Mutating a nanobody against a VOC family protein

The target was a VOC family protein from Actinomycetes: MHRPTPHRRRLPGRRLVTIDLIVIHTNRLEECRAFYAGLGLDLVPEKHGTGPDHYAAVFADGGVLELYPATRRPETGYLRLGLTAPTHDAEGRTPGRYTLTDPDGRTVVLTVPEPGR

The starting nanobody, with residues numbered sequentially as in the target, was: QVQLVESGGGLVQAGGSLRLSCAASGFTDSIIVSGWYRQAPGKEREFVAAITSRDGSAYYADSVKGRFTISRDNAKNTVYLQMNSLKPEDTAVYYCAVIARFSSSAGDPYDYWGQGTQVTVSS

All structures and outcomes here were predicted by computer, not measured in an assay.

Round 1 introduced p.Tyr110Leu in the nanobody's CDR3, and the variant ranked far worse than its parent, the best design so far. Tyr110 had no consistent contact with the target, yet with leucine the complex could not be modelled reliably. The contacts did not explain this, though the ring may have supported the loop's shape.

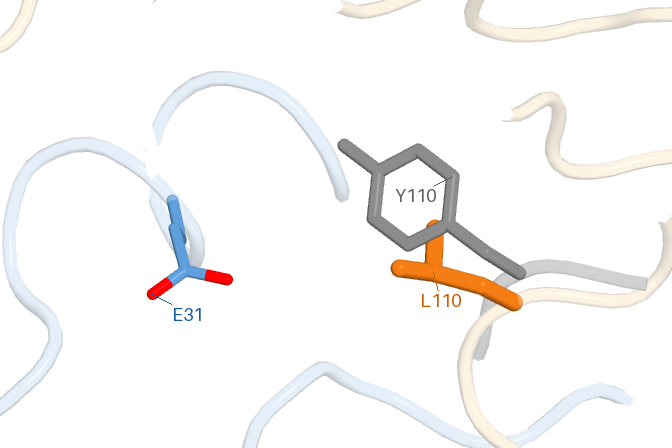
The site of p.Tyr110Leu is shown with target Glu31, with the old side chain gray, the new one orange and target residues blue. In every panel, a dashed line is a polar contact in that particular model; the text goes by what most predictions agree on, which may be fewer bonds.

In round 2, p.Asp108Ser ranked better and became the parent. Both aspartate and serine at this CDR3 position only grazed target Thr101, so no new contact accounted for the gain. Removing a negative charge may have helped on a surface that also carried target Asp102.

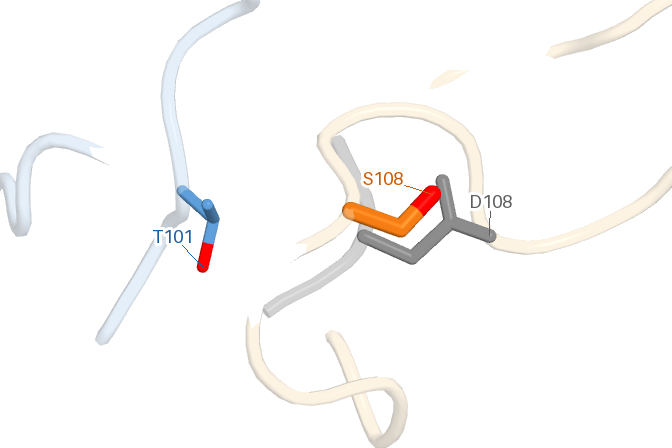
The p.Asp108Ser mutation is shown beside target Thr101.

Round 3 tested p.Pro109Trp, which ranked worse. The CDR3 proline had rested against target Asp102 and Pro103. Tryptophan kept those partners and reached target Ala34 and Phe35, but binder Arg101 stopped packing against target Arg93. The bulky ring, or the loss of proline's backbone constraint, may have disturbed the loop enough to outweigh the wider contact.

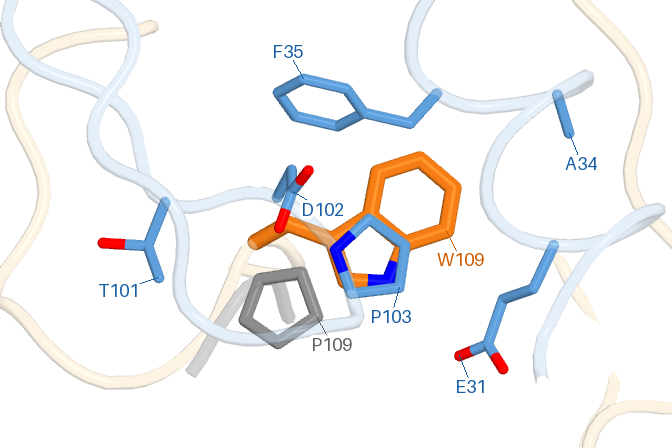
The p.Pro109Trp mutation is shown with target Ala34, Phe35, Asp102 and Pro103.

With p.Ile99Val in round 4, the design ranked far worse. Ile99 in CDR3 had lain against Phe35 on a target helix, and the valine variant had no dependable placement. Valine is just one carbon smaller, which suggested that this hydrophobic contact needed isoleucine's full reach.

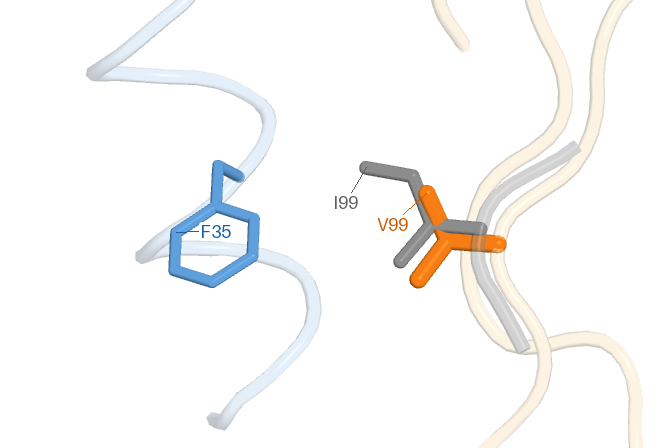
The p.Ile99Val variant is overlaid on the parent's pose near target Phe35.

Round 5 combined p.Val33Thr + p.Arg101Leu; the pair ranked better and was carried forward. In CDR3, Arg101 had touched target Tyr98 and Arg93, bringing two positive charges together. Leucine kept Tyr98 and added target Leu100 and Leu110, a nonpolar strand surface well suited to it. Binder Arg54 also no longer crowded target Arg93 in this model. In CDR1, Val33 had brushed target Ala34, Phe35 and Gly38, whereas threonine brushed only Gly38. Better hydrophobic packing and less repulsion were plausible causes, but neither mutation was tested alone.

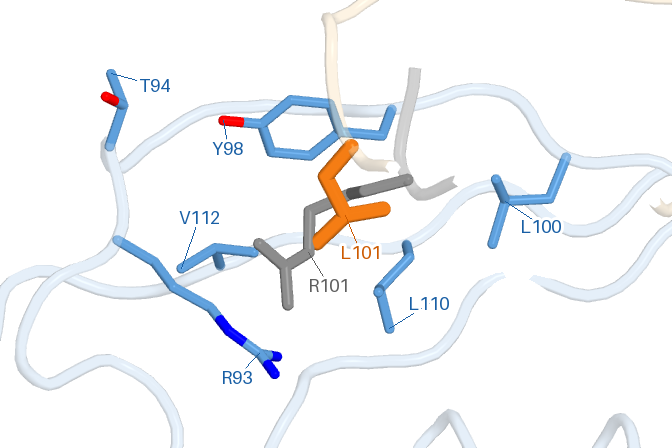
The p.Arg101Leu mutation is shown with target Arg93, Tyr98, Leu100 and Leu110.

The round 6 mutation, p.Thr52Phe, ranked far worse. Thr52 in CDR2 had sat against target Ala37 and Gly38, and phenylalanine left the binder without a reliable pose. Such small residues let a partner come close to the helix backbone, probably too close to admit an aromatic ring.

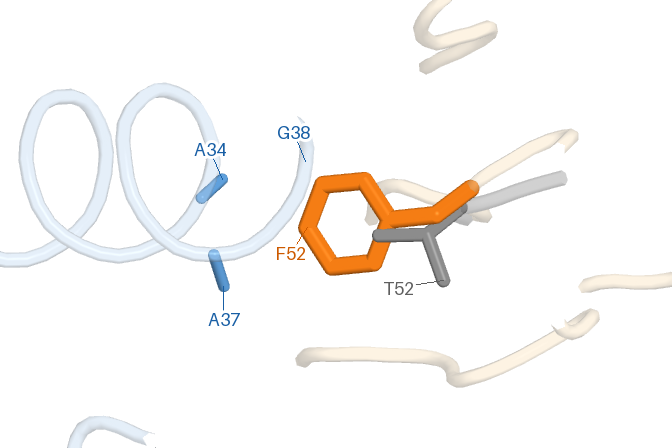
The p.Thr52Phe mutation is shown with target Ala34, Ala37 and Gly38.

In round 7, p.Pro109Lys ranked far worse. In this parent, the proline contacted target Phe35 and Asp102. Lysine might have paired with the aspartate, but no convincing complex emerged. As with tryptophan, giving up a compact, rigid residue for a much longer one may have unsettled CDR3.

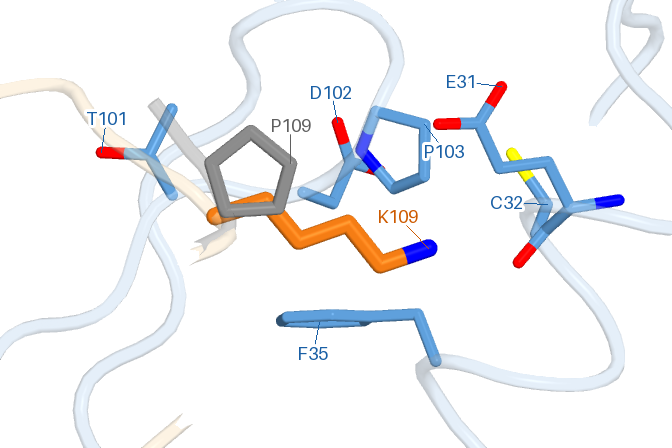
The p.Pro109Lys variant is overlaid on the parent's pose near target Phe35 and Asp102.

Round 8 brought p.Thr33Tyr, and the design ranked worse. Threonine had only skimmed target Gly38, while tyrosine pressed against target Ala34 and Phe35. Added contact again failed to help, perhaps because the ring crowded a helix face that other binder residues already covered.

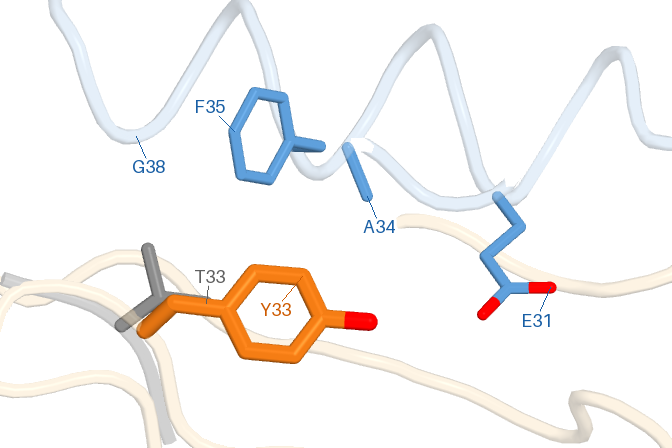
The p.Thr33Tyr mutation is shown with target Ala34, Phe35 and Gly38.

For round 9, p.Tyr59Lys ranked far worse. The CDR2 tyrosine had lain across target Arg33, Ala34 and Ala37, and with lysine the binder could not be placed with confidence. A flexible chain probably could not replace the flat ring, and its positive charge may have been unwelcome beside target Arg33.

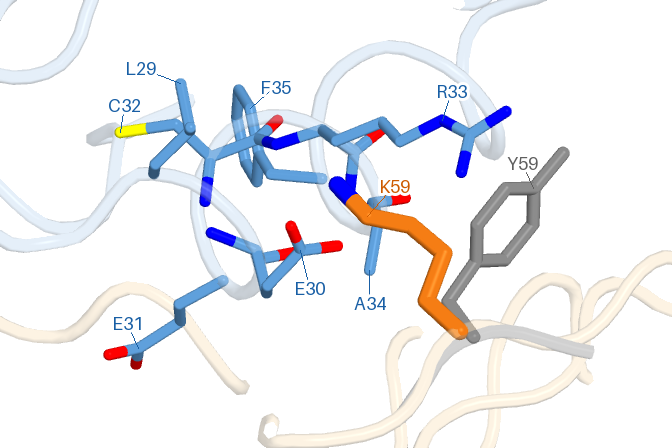
The p.Tyr59Lys variant is overlaid on the parent's pose near target Glu30, Arg33 and Ala34.

Round 10 made p.Ser105Asn, which ranked about the same, so the parent stayed. The CDR3 serine had made glancing contact with target Thr99, and asparagine made none that persisted. That marginal contact apparently contributed little.

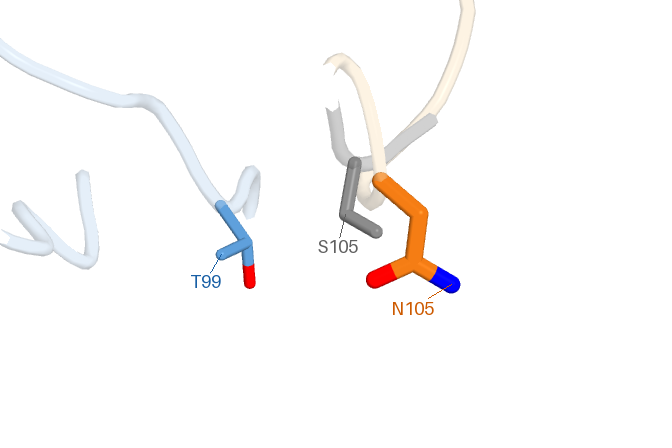
The p.Ser105Asn mutation is shown near target Thr99.

In round 11, p.Ser103Thr + p.Ser108Glu ranked far worse. These CDR3 serines had lightly touched target Tyr98 and Thr101, respectively, and the variant had no trustworthy pose. Glutamate restored the negative charge whose removal had accompanied the gain in round 2, but the branched threonine could also have been responsible.

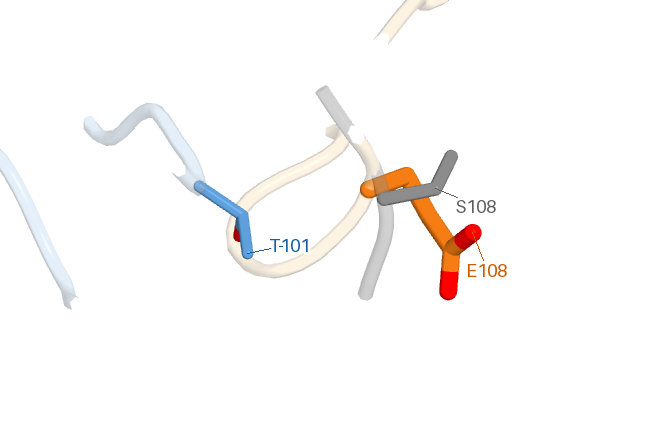
The variant carrying p.Ser108Glu is overlaid on the parent's pose near target Thr101.

Round 12 tested p.Thr52Ile, which ranked better and gave the next parent. Isoleucine met the same target residues as threonine, Ala37 and Gly38, although binder Arg54 lost its contact with target Gly40. Both side chains branch near the backbone, but isoleucine has no hydroxyl and offers more hydrocarbon. It probably suited this nonpolar spot while avoiding the breadth of phenylalanine.

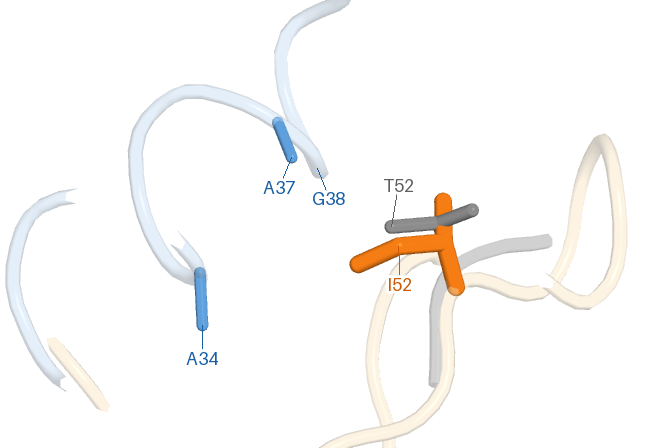
The p.Thr52Ile mutation is shown with target Ala34, Ala37 and Gly38.

With p.Leu101Phe in round 13, the variant ranked far worse. Phenylalanine retained leucine's contacts with target Tyr98, Leu100 and Leu110 and added target Arg93, but the binder shifted on the target. The shift suggested that the larger, rigid ring fitted only at a cost to the rest of the interface.

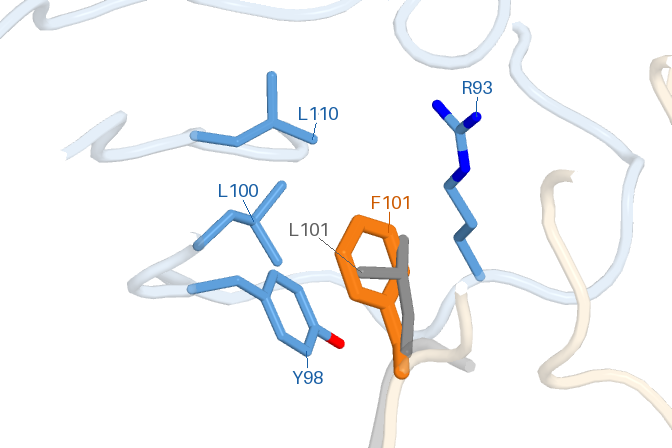
The p.Leu101Phe mutation is shown with target Arg93, Tyr98, Leu100 and Leu110.

Round 14 paired p.Leu101Met + p.Ser105Trp, and the result ranked far worse. Methionine reached target Tyr98, Leu100 and Leu110 just as leucine had, while tryptophan lost serine's faint contact with target Thr99 and found no lasting partner. Methionine's flexibility or an exposed tryptophan could have been costly, but the contacts did not settle the cause.

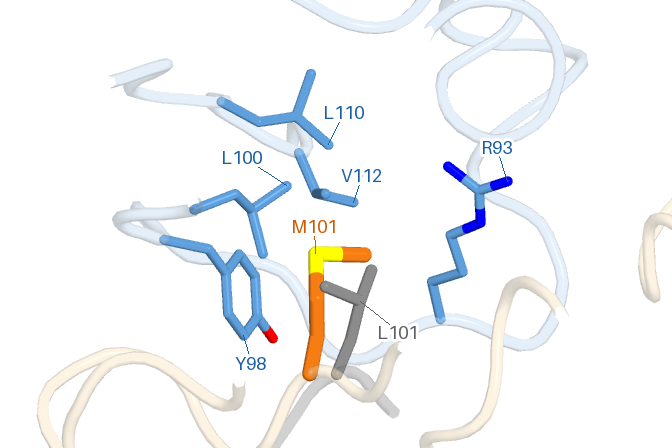
The p.Leu101Met mutation is shown with target Tyr98, Leu100 and Leu110.

In round 15, p.Ile99Pro ranked far worse. Proline gave up isoleucine's contact with target Phe35, and binder Leu101 came away from target Tyr98 and Leu100. New packing elsewhere did not compensate: binder Lys65 met target Glu30, binder Ser104 met target Leu100, and binder Pro109 met target Pro103. Like valine, proline was probably too short, and it may also have bent the base of CDR3.

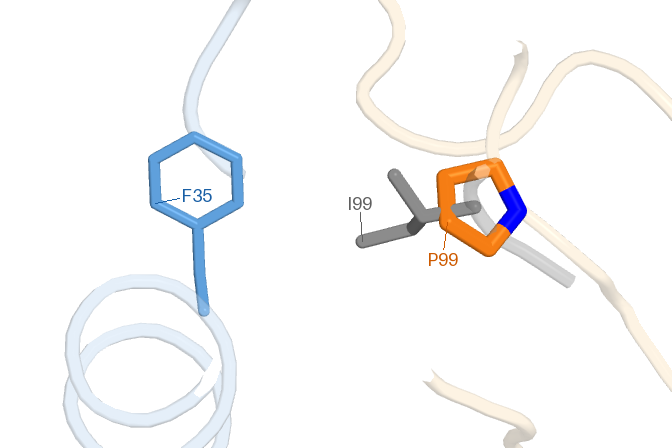
The p.Ile99Pro mutation is shown near target Phe35.

The round 16 variant, p.Ile32Val + p.Ala50Tyr, ranked far worse. Ile32 in CDR1 had grazed target Gly38, Leu39 and Arg93, and Ala50 in CDR2 had grazed target Ala34. No reliable complex was obtained after the change. A tyrosine squeezed against the helix was a plausible culprit, though its effect could not be separated from shortening Ile32.

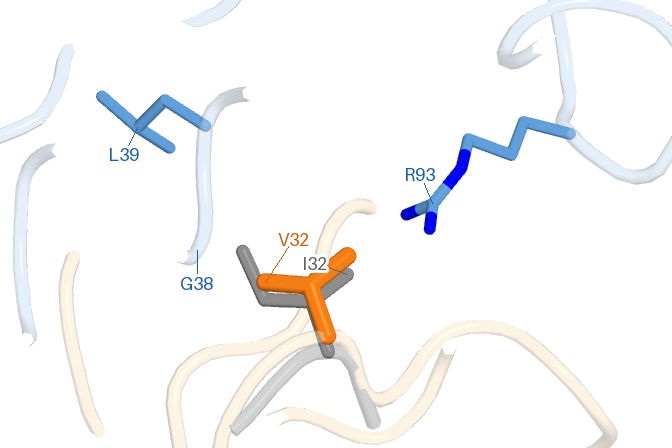
The p.Ile32Val mutation is shown with target Gly38, Leu39 and Arg93.

Round 17 introduced p.Ile52Arg, which ranked far worse. Isoleucine's fit against target Ala37 and Gly38 gave way to an uncertain pose. Those residues offered no opposite charge to arginine, and together with the phenylalanine result, this pointed to a site that favored compact, uncharged side chains.

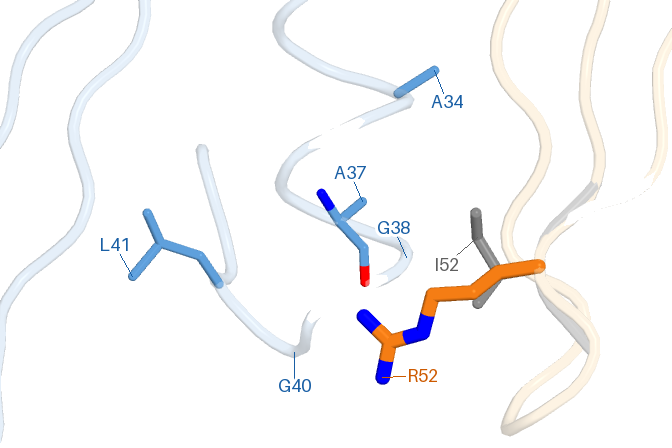
The p.Ile52Arg variant is overlaid on the parent's pose near target Ala37 and Gly38.

In round 18, p.Arg54Lys + p.Pro109Leu ranked level with the parent and was not kept. Arg54 in CDR2 had again been close to the positive target Arg93, whereas lysine packed and formed a salt bridge with target Asp89. Leucine kept proline's contact with target Asp102 and added target Phe35 and Pro103. These favorable-looking contacts brought no net gain, and the two mutations may have been neutral or offset each other.

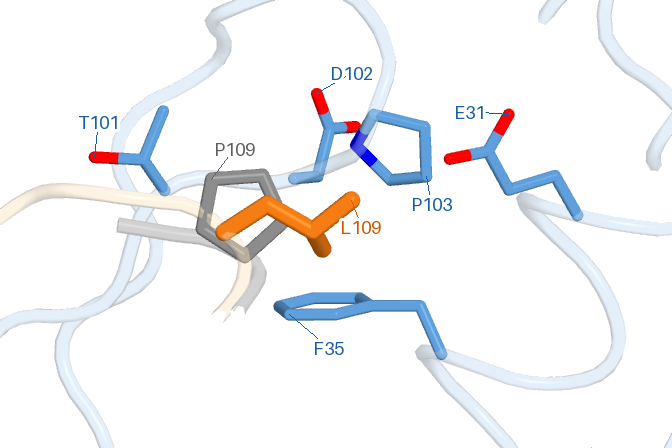
The p.Pro109Leu mutation is shown with target Phe35, Asp102 and Pro103.

The best design overall came from round 12 and carried p.Val33Thr + p.Thr52Ile + p.Arg101Leu + p.Asp108Ser. It ranked far better than the start, and its interface was predicted with confidence.

Its sequence was: QVQLVESGGGLVQAGGSLRLSCAASGFTDSIITSGWYRQAPGKEREFVAAIISRDGSAYYADSVKGRFTISRDNAKNTVYLQMNSLKPEDTAVYYCAVIALFSSSAGSPYDYWGQGTQVTVSS

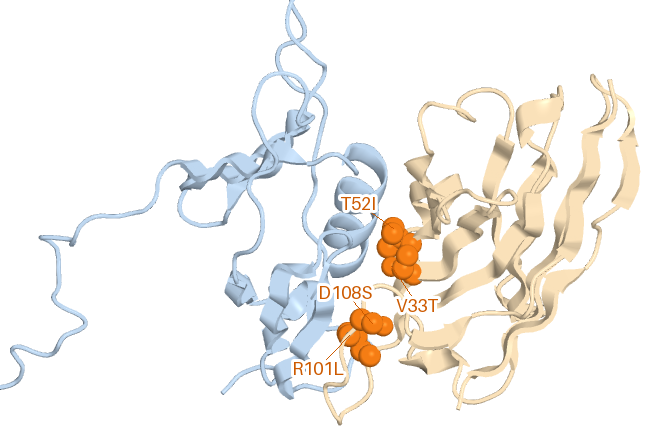
The final complex is shown with the target pale blue, the binder pale orange and the side chains that differ from the start as orange spheres.

The predictions favored a binder that covered the target helix with closely fitted side chains: an aromatic Tyr59 over target Arg33, Ala34 and Ala37, a compact hydrophobic Ile52 on target Ala37 and Gly38, and Ile99 against target Phe35. The framework also contributed, through contacts that were never varied. Binder Tyr37 hydrogen-bonded to target Glu31, binder Phe47 lay against target Glu30, Glu31 and Ala34, and binder Lys65 formed a salt bridge with target Glu30.

On the target's strands, the predictions favored a medium aliphatic side chain, binder Leu101, against target Tyr98, Leu100 and Leu110, with binder Pro109 beside target Asp102. They also favored a small, neutral residue at binder position 108 and keeping binder Tyr110, despite its lack of steady contact. Like charges remained between binder Arg54 and target Arg93, and between binder Asp62 and target Glu30, with no evidence that relieving either would help.

The changes to avoid, by these predictions, were bulky rings at binder positions 33, 52, 101 and 109, positive charges at 52, 59 and 109, and shorter side chains at 99. Matching the size and polarity of each patch was favored over simply touching more of the target.